# Reshaping an antibody Fv against a DUF3055 domain-containing protein from Kyrpidia

Target sequence: MGEHVLFSETEDTRTHFATLDVAGTRFDLAVTYSQHFMGKSIVMCLQTGRASIMDAHDAEDPQRVAQHFGIDDGETATELGHYLTSVLSYPPRGEQF

Starting heavy (HC) and light (LC) variable domains, numbered sequentially along each chain: VH: EVQLVQSGPELKKPGASVKVSCKASGYTFTTYAINWVRQAPGQGLEWMGWILARTGITTYADDFKGRFVFSLDTSVSTAYLQISSLKAEDTAVYYCERRKPRDNWGQGTLVTVSS VL: DIQVTQSPSSLSASVGDRVTITCITSTDINTALNWYQQKPGKVPKLLISGASTLQPGVPSRFSGSGSGTDFTLTISSLQPEDVATYYCLQIIRAPYTFGQGTKVEIK

Computed backbone of the complex, before any changes:
């Protein structure tokens, strides 16, 4: 392993693709379920190529959703967040895990 | 042509309930949220909250959590605002609004609460 | 909650005057600010969306500018039919917040 490579792995993943009409705005999403992010998933907006690491708790916060997707109205961010909770995982309940 | 047609004026006594309707036409009702906006006599506009027509999920501004309830009947493309335990300070015009994709307002419903 | 402070509360101007109305928000809202006109006895009407986008059918004498926290509605040449109360509204996140309103009158 070279001195510049600190970590490298190839992972087989599932990706969920969705095209949505959210309050009249089109979103083309790719959600990749990876082991590398402690139960969070890679959520990509295919129109912009922007990606964020999210779980369902993150998606419940319309401000986080709005910042990630460049949404300029709370209505759209809230509705997109609601969809994202249906395809993302919640973190496990409990202490110290 | 998009229209939001609201129910007629209401005169109520304190402690009663009222249900304001907002019938939408000219668009796919479940695509866009319905916002509710209050305007007390001689006062400014207050955003009360919204209901997402696709899911029925509601968001209320803090002053409207409790006695104010938004609901839908998607079979007749109608949104509702119910106000329980009416108080004199609830006297206002209540608007429904579809803000996206183009802004459309209902004509307003005057609710008067008087002893 | 995001505070929206609108100024002035009222103004009186002559026909043809330039009128400027300001909204200042307590936090950065990017360009998520709308301007509404409410003529006496009428329902509110959206004039400007996204801080600067003029709505269809709105006279070109109306314009909006600003981003972040400072926003301005300008009427370049006030007309008699512009007598109304004007409101800004932040829509970046719930709860949405109206400014207090600016009542515009003709001298």
């Amino acid at each position: 392993m070279g001195e510049h490579v600190l970590f490298s792995e190839t992972e087989d993943t599932r990706t969920h693709f969705a095209t949505l009409d959210v309050a009249g705005t089109r979103f083309d999403l790719a959600v990749t379920y990876s082991q590398h992010f402690m139960g969070k998933s890679i959520v990509m907006c295919l129109q912009t190529g922007r990606a964020s690491i999210m779980d369902a708790h993150d998606a419940e916060d319309p401000q986080r959703v709005a910042q990630h997707f460049g949404i300029d109205d709370g209505e759209t961010a809230t509705e997109l967040g609601h969809y994202l909770t249906s395809v993302l995982s919640y973190p496990p309940r409990g202490e110290q895990f | 042509e998009v229209q939001l047609v609201q129910s007629g004026p209401e005169l109520k006594k304190p402690g009663a309930s009222v249900k304001v309707s907002c019938k939408a036409s000219g668009y796919t009702f479940t695509t866009y949220a319905i916002n509710w906006v209050r305007q007390a006599p001689g006062q400014g506009l207050e955003w009360m909250g919204w209901i997402l027509a696709r899911t029925g999920i509601t968001t209320y501004a803090d002053d409207f959590k409790g006695r104010f309830v938004f609901s839908l009947d998607t079979s007749v493309s109608t949104a509702y605002l119910q106000i329980s335990s009416l108080k004199a300070e609830d006297t206002a015009v209540y608007y429904c609004e579809r803000r996206k994709p183009r802004d459309n307002w209902g004509q307003g419903t005057l609710v008067t609460v008087s002893s | 909650d995001i505070q929206v402070t609108q100024s002035p509360s009222s103004l009186s101007a002559s026909v043809g005057d330039r009128v400027t109305i300001t909204c200042i928000t307590s936090t950065d809202i990017n360009t998520a600010l709308n301007w509404y006109q409410q003529k006496p006895g009428k329902v509110p009407k959206l004039l400007i969306s996204g801080a600067s986008t003029l709505q269809p059918g709105v006279p070109s004498r109306f314009s909006g500018s600003g981003s972040g926290t400072d926003f301005t509605l300008t009427i370049s040449s006030l007309q008699p039919e512009d007598v109304a109360t004007y409101y800004c509204l932040q829509i970046i996140r719930a709860p949405y917040t109206f400014g207090q309103g600016t009542k515009v009158e003709i001298k």

Every structure and effect described here is a computed prediction, not a measurement.

## CDR-L3 and the heavy-chain loops

The first candidate pairs LC I92V with LC R93T in CDR-L3. LC I92 rests against target D72, and LC R93 hydrogen-bonds to target Q63. Predicted binding is essentially unchanged, so the starting design remains the running best. The valine only grazes target G74, while the threonine touches target Q63 without the hydrogen bond, which suggests that this bond is dispensable.

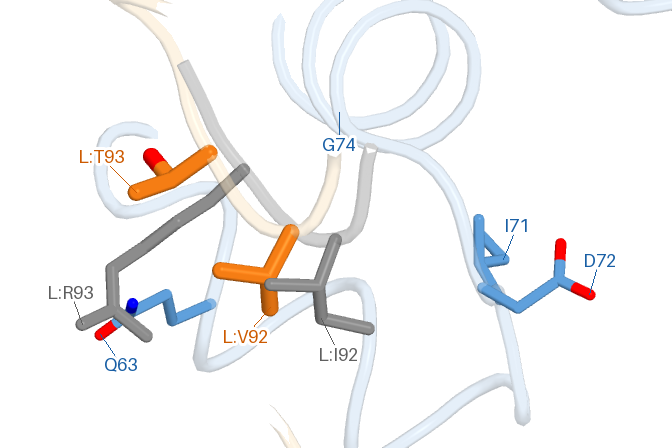
LC I92V and R93T near target Q63, D72 and G74, with old side chains gray, new ones orange and target residues blue. Only one of the repeated predictions is pictured each time, with dashes for its possible hydrogen bonds; only those that persist from model to model count as bonds in the text.

Next come HC Y32F, HC R54Y and HC R99L. HC Y32 lies against target A23 and G24, while HC R54 and R99 form salt bridges with target E79 and E75, respectively. This candidate is expected to be a much weaker binder, and no reliable complex emerges. Removing two positive charges that face an acidic helix is a plausible cause, though the swaps cannot be judged separately.

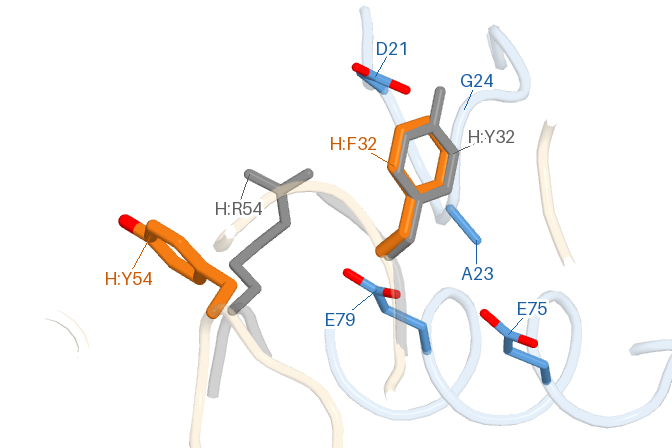
HC R54Y and Y32F laid onto the earlier pose, near target D21, A23, G24, E75 and E79.

LC Y96R replaces a CDR-L3 tyrosine that touches target G74 and hydrogen-bonds to the backbone of target G74 and E75. The candidate is predicted to bind far more weakly, with no dependable pose. Despite the acidic residues nearby, a flexible, charged side chain apparently cannot stand in for the ring.

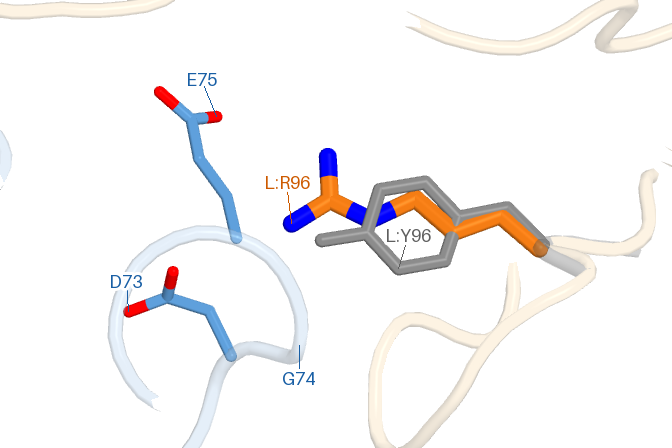
LC Y96R laid onto the earlier pose, beside target D73, G74 and E75.

Another candidate combines HC T31Q, HC W50E and LC R93L. HC T31 skims target D21, A23 and G24, HC W50 covers target G74, E75 and T78, and LC R93 bonds to target Q63. A weaker binder is expected. The glutamine gains a hydrogen bond to target D21 and the leucine meets target P62, but the glutamate finds no lasting contact. Trading a broad aromatic surface for a negative charge near target E75 probably costs the most.

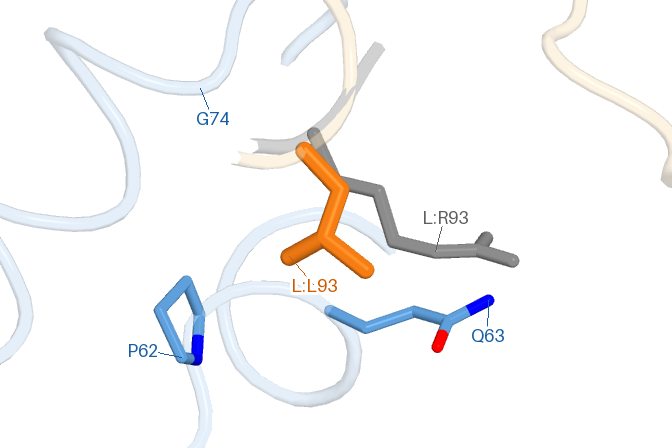
LC R93L with target P62, Q63 and G74.

LC Y96G removes the side chain that reaches the backbone of target G74 and E75. The model predicts much weaker binding and cannot place the antibody with confidence. Glycine may leave a cavity and loosen the loop, so this position seems to need some bulk.

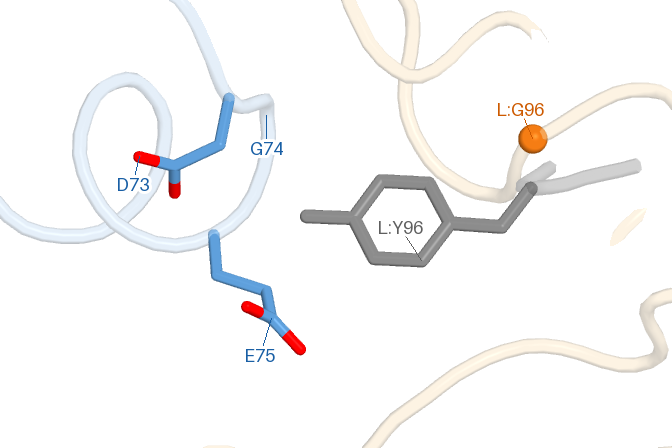
LC Y96G beside target D73, G74 and E75.

HC Y32L, HC L52H and LC Y96H then alter the residues that meet target A23 and G24, target E79, and target G74 and E75, respectively. The candidate is expected to be a far weaker binder. With no trustworthy pose, the cause is unclear, although a small polar ring at LC 96 may be another poor substitute.

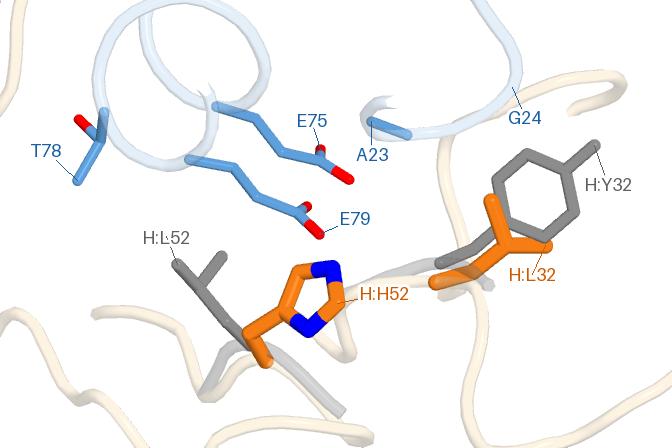
HC L52H and Y32L laid onto the earlier pose, near target A23, G24, E75, T78 and E79.

## CDR-H2 and the surrounding loops

HC T58P changes a CDR-H2 residue that has no regular contact with the target. This candidate is predicted to bind more tightly and becomes the running best. The proline makes no regular contact either, so contacts do not explain the gain. Its ring restricts the backbone and may steady the neighboring residues that do touch the target.

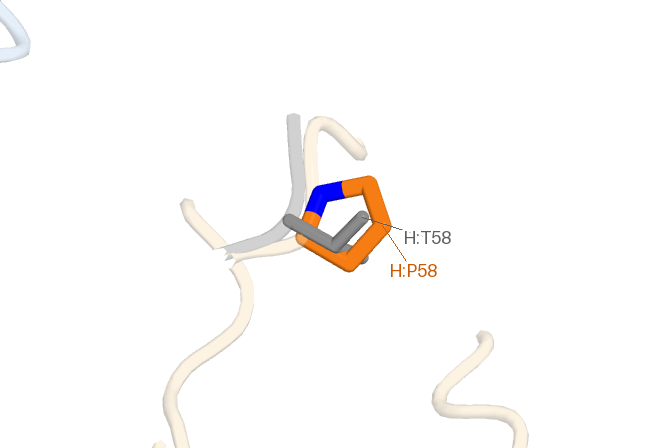
HC T58P, with no target residue close enough to be drawn.

On that background, HC Y32F joins LC R93S, changing the ring against target A23 and G24 and the hydrogen-bond partner of target Q63. The candidate is expected to bind about as well as before, and the running best stays. Phenylalanine keeps both contacts, whereas serine only brushes target Q63 and G74. The tyrosine hydroxyl seems unnecessary here, which points toward the lost arginines as the problem in the earlier HC Y32F combination.

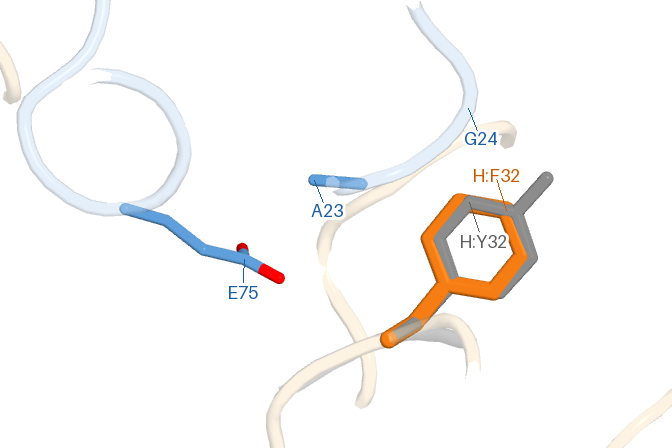
HC Y32F against target A23, G24 and E75.

HC R54I replaces an arginine that, in the running best, forms salt bridges with target D21 and E79 and hydrogen-bonds to the target D21 backbone. Much weaker binding is predicted, and the pose becomes uncertain. This single swap isolates the arginine's value: a hydrophobic side chain presumably has little to offer two carboxylates.

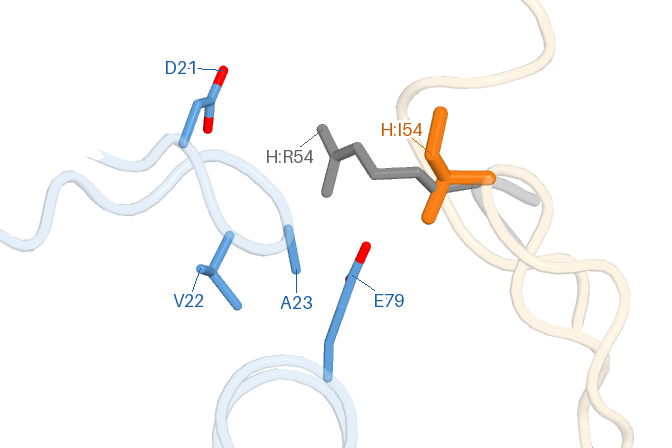
HC R54I near target D21, V22, A23 and E79.

The next candidate carries HC L52F and LC I92N. HC L52 touches target E79, while LC I92 rests on target D72 and shares a backbone hydrogen bond with target G74. It is expected to be a stronger binder, and both swaps pass into the running best. Phenylalanine spreads across target E75, T78, E79 and H82, and asparagine adds a hydrogen bond to the target D72 backbone. Elsewhere, HC Y32 gains a bond to target D21 and HC T55 meets target H82. Fuller coverage of the helix is a likely benefit, but either swap could contribute.

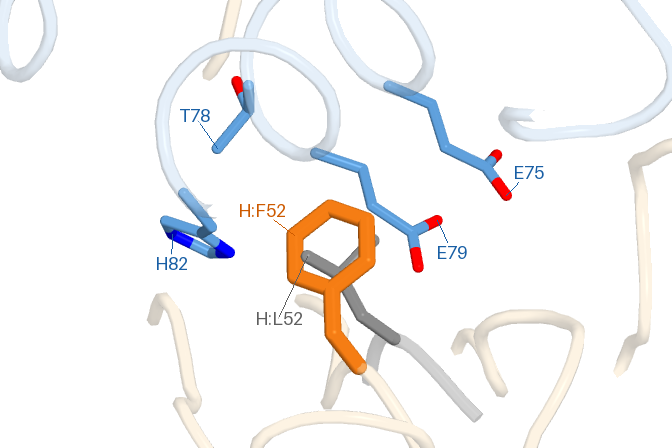
HC L52F along target E75, T78, E79 and H82.

HC R54K is combined with LC N30A and LC A32N in CDR-L1. HC R54 now engages target E79 and the target D21 backbone, LC N30 hydrogen-bonds to target D72, and LC A32 nestles against that same aspartate. The candidate is predicted to bind far more weakly and has no convincing pose. Lysine keeps the charge but may not reproduce arginine's reach and multiple hydrogen bonds. The CDR-L1 swaps could equally be responsible.

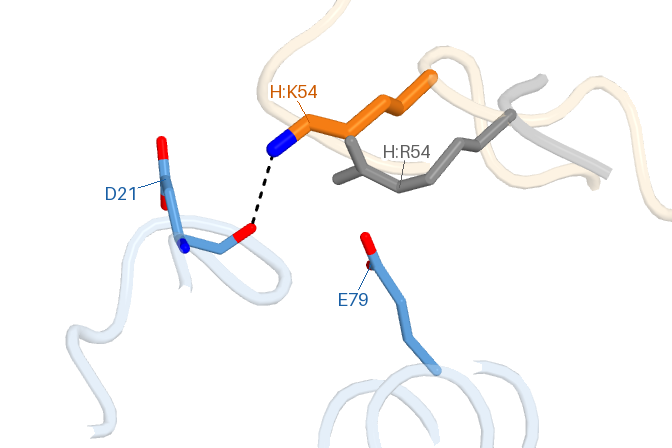
HC R54K near target D21 and E79.

HC I57R, HC P101D and LC N92I follow. HC I57 leans on target H82, HC P101 in CDR-H3 lightly touches target A23 and G24, and LC N92 bonds to the backbone of target D72 and G74. A far weaker binder is expected, again without a reliable complex. Isoleucine at LC 92 served in earlier designs, so suspicion falls on the HC swaps, which replace a nonpolar contact and a rigid proline with charged residues.

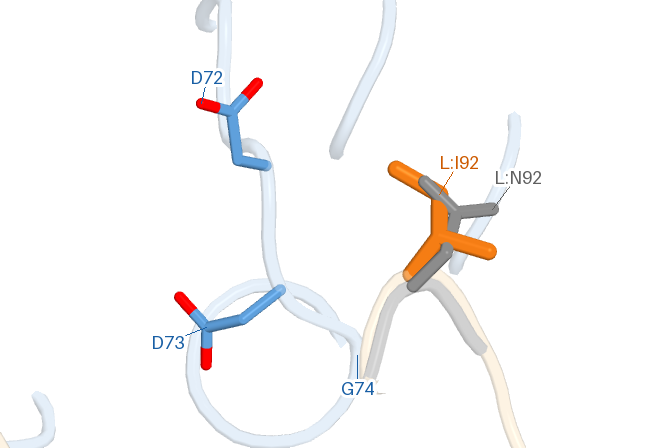
LC N92I laid onto the earlier pose, beside target D72, D73 and G74.

## The target's D72–D73 loop and adjoining helix

LC I91P and LC N92I change adjacent residues that both hydrogen-bond to target G74 through the backbone. LC I91 also touches target D73, and LC N92 bonds to the target D72 backbone. This candidate is predicted to bind more weakly. Proline keeps its bond to target G74 but loses target D73, and isoleucine lies against target D72 and D73 without either hydrogen bond. HC F52 and T55 also lose target H82, hinting that the change in CDR-L3 affects how the whole antibody sits.

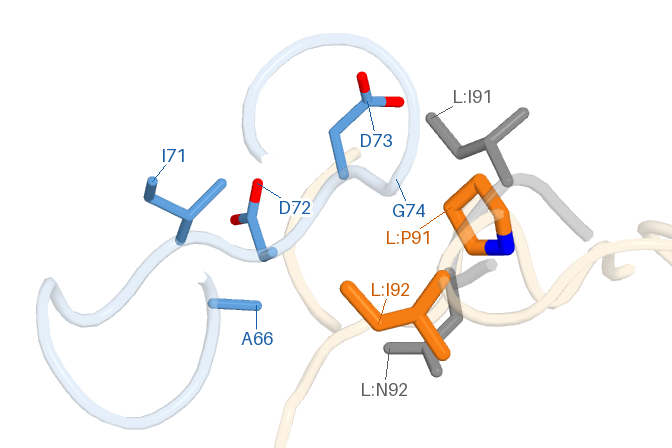
LC N92I and I91P near target A66, I71, D72, D73 and G74.

LC A32G and LC N92T act on two residues that meet target D72, the alanine by packing and the asparagine by a hydrogen bond. The result is expected to be a weaker binder. Glycine hardly reaches the aspartate, and threonine retains only the backbone bond to target G74. Loosening both contacts with target D72 at once may explain the decline.

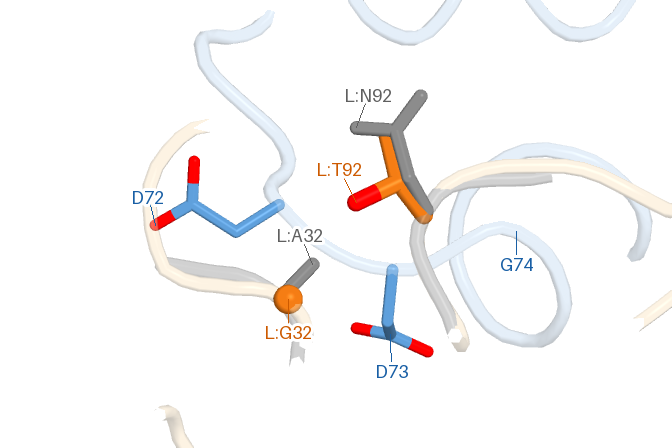
LC N92T and A32G beside target D72, D73 and G74.

HC N35Y enlarges a CDR-H1 residue that only just reaches target E75. Binding is predicted to weaken. The tyrosine does pack against and hydrogen-bond to that glutamate, but HC Y32, T55 and K100 lose their contacts with target D21, H82 and A23, respectively. The bulky ring may gain its local contact by nudging the rest of the interface out of place.

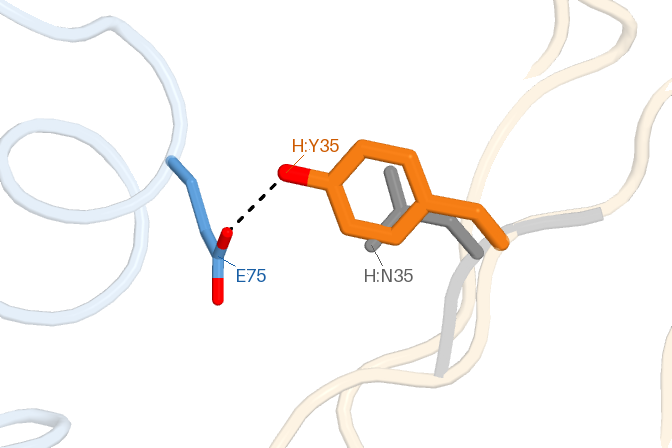
HC N35Y next to target E75.

HC F52E and LC R93D replace the ring spanning target E75, T78, E79 and H82 and the arginine bonded to target Q63. The candidate is expected to be a much weaker binder, and its pose shifts. The glutamate hydrogen-bonds to target H82 but sits close to the like-charged target E79, while the aspartate merely touches target Q63. Charge repulsion and the missing ring are the likely causes, though neither swap is tested alone.

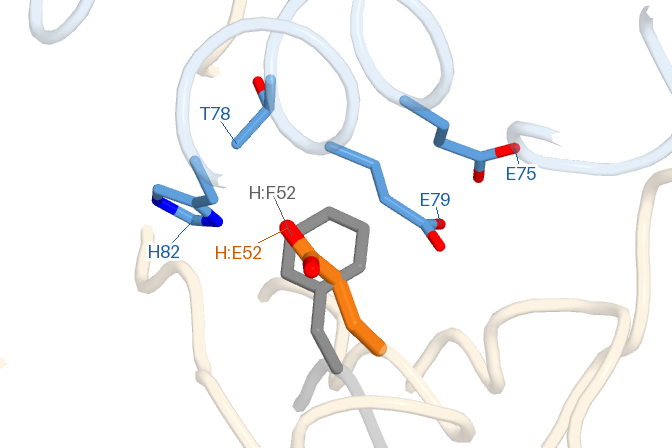
HC F52E among target E75, T78, E79 and H82.

LC I91P and LC N92I return, now with LC Y96L. In the running best, these three positions touch target D73, bond to the target D72 backbone and bond to the target E75 backbone, respectively, and all three also bond to target G74. The candidate is predicted to bind more tightly and becomes the running best. LC P91 and I92 both hold target G74 through the backbone, although leucine makes no persistent target contact. HC N35 now hydrogen-bonds to target E75, and HC R99 gains a salt bridge to target D73 as HC K100 loses its own.

Because the same pair is predicted to weaken binding without LC Y96L, the leucine makes the difference in this setting. It may supply the nonpolar bulk that glycine and arginine lack while leaving the reshaped loop room to settle. Its effect alone is unknown.

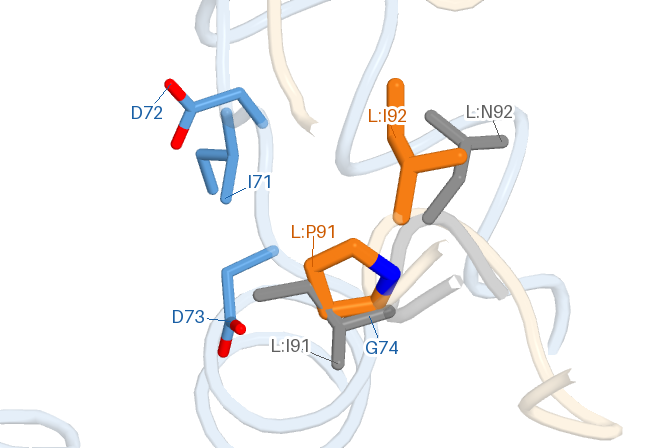
LC N92I and I91P near target I71, D72, D73 and G74.

## The assembled interface

This candidate is the best overall, carrying HC L52F, HC T58P, LC I91P and LC Y96L, with LC 92 back at its original isoleucine. It is predicted to bind far more tightly than the starting design, and confidence in its modelled interface is moderate.

Final sequences: VH: EVQLVQSGPELKKPGASVKVSCKASGYTFTTYAINWVRQAPGQGLEWMGWIFARTGIPTYADDFKGRFVFSLDTSVSTAYLQISSLKAEDTAVYYCERRKPRDNWGQGTLVTVSS VL: DIQVTQSPSSLSASVGDRVTITCITSTDINTALNWYQQKPGKVPKLLISGASTLQPGVPSRFSGSGSGTDFTLTISSLQPEDVATYYCLQPIRAPLTFGQGTKVEIK

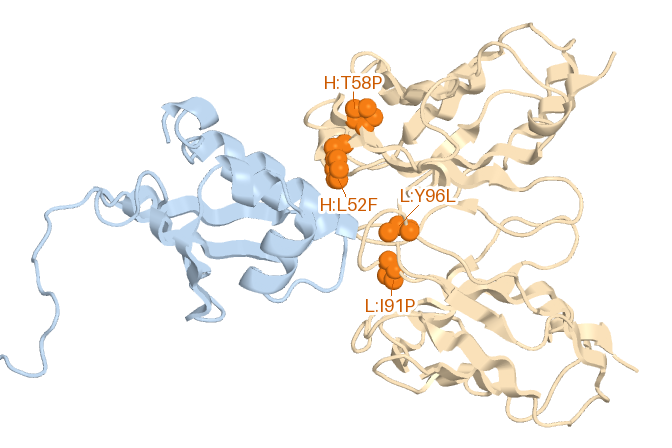
The whole final complex, with the target pale blue, the binder pale orange and side chains that differ from the start shown as orange spheres.

## What this target wants

The predictions favor aromatic surface along the target helix from G74 to H82, supplied by HC W50 and F52, with nonpolar HC I57 against target H82. They favor positive side chains at HC R99 and K100 near target D73 and E75, a small polar HC N35 beside target E75, and a ring at HC 32 over target A23. Arginine is also favored at HC 54: every candidate replacing it is predicted to bind far more weakly, although it has no clear contact in the final model.

On the light chain, the favored arrangement has LC 91 and 92 holding target G74 through the backbone, with LC A32 and I92 against target D72. LC 96 suits tyrosine or, alongside LC P91 and I92, leucine, while LC 93 appears to tolerate small polar residues. Away from direct contact, proline is favored at HC 58.

The predictions argue against acidic side chains facing the acidic helix, glycine or arginine at LC 96, and tyrosine at HC 35. They also favor judging neighboring swaps together, since a pair that is unhelpful alone can succeed with a third.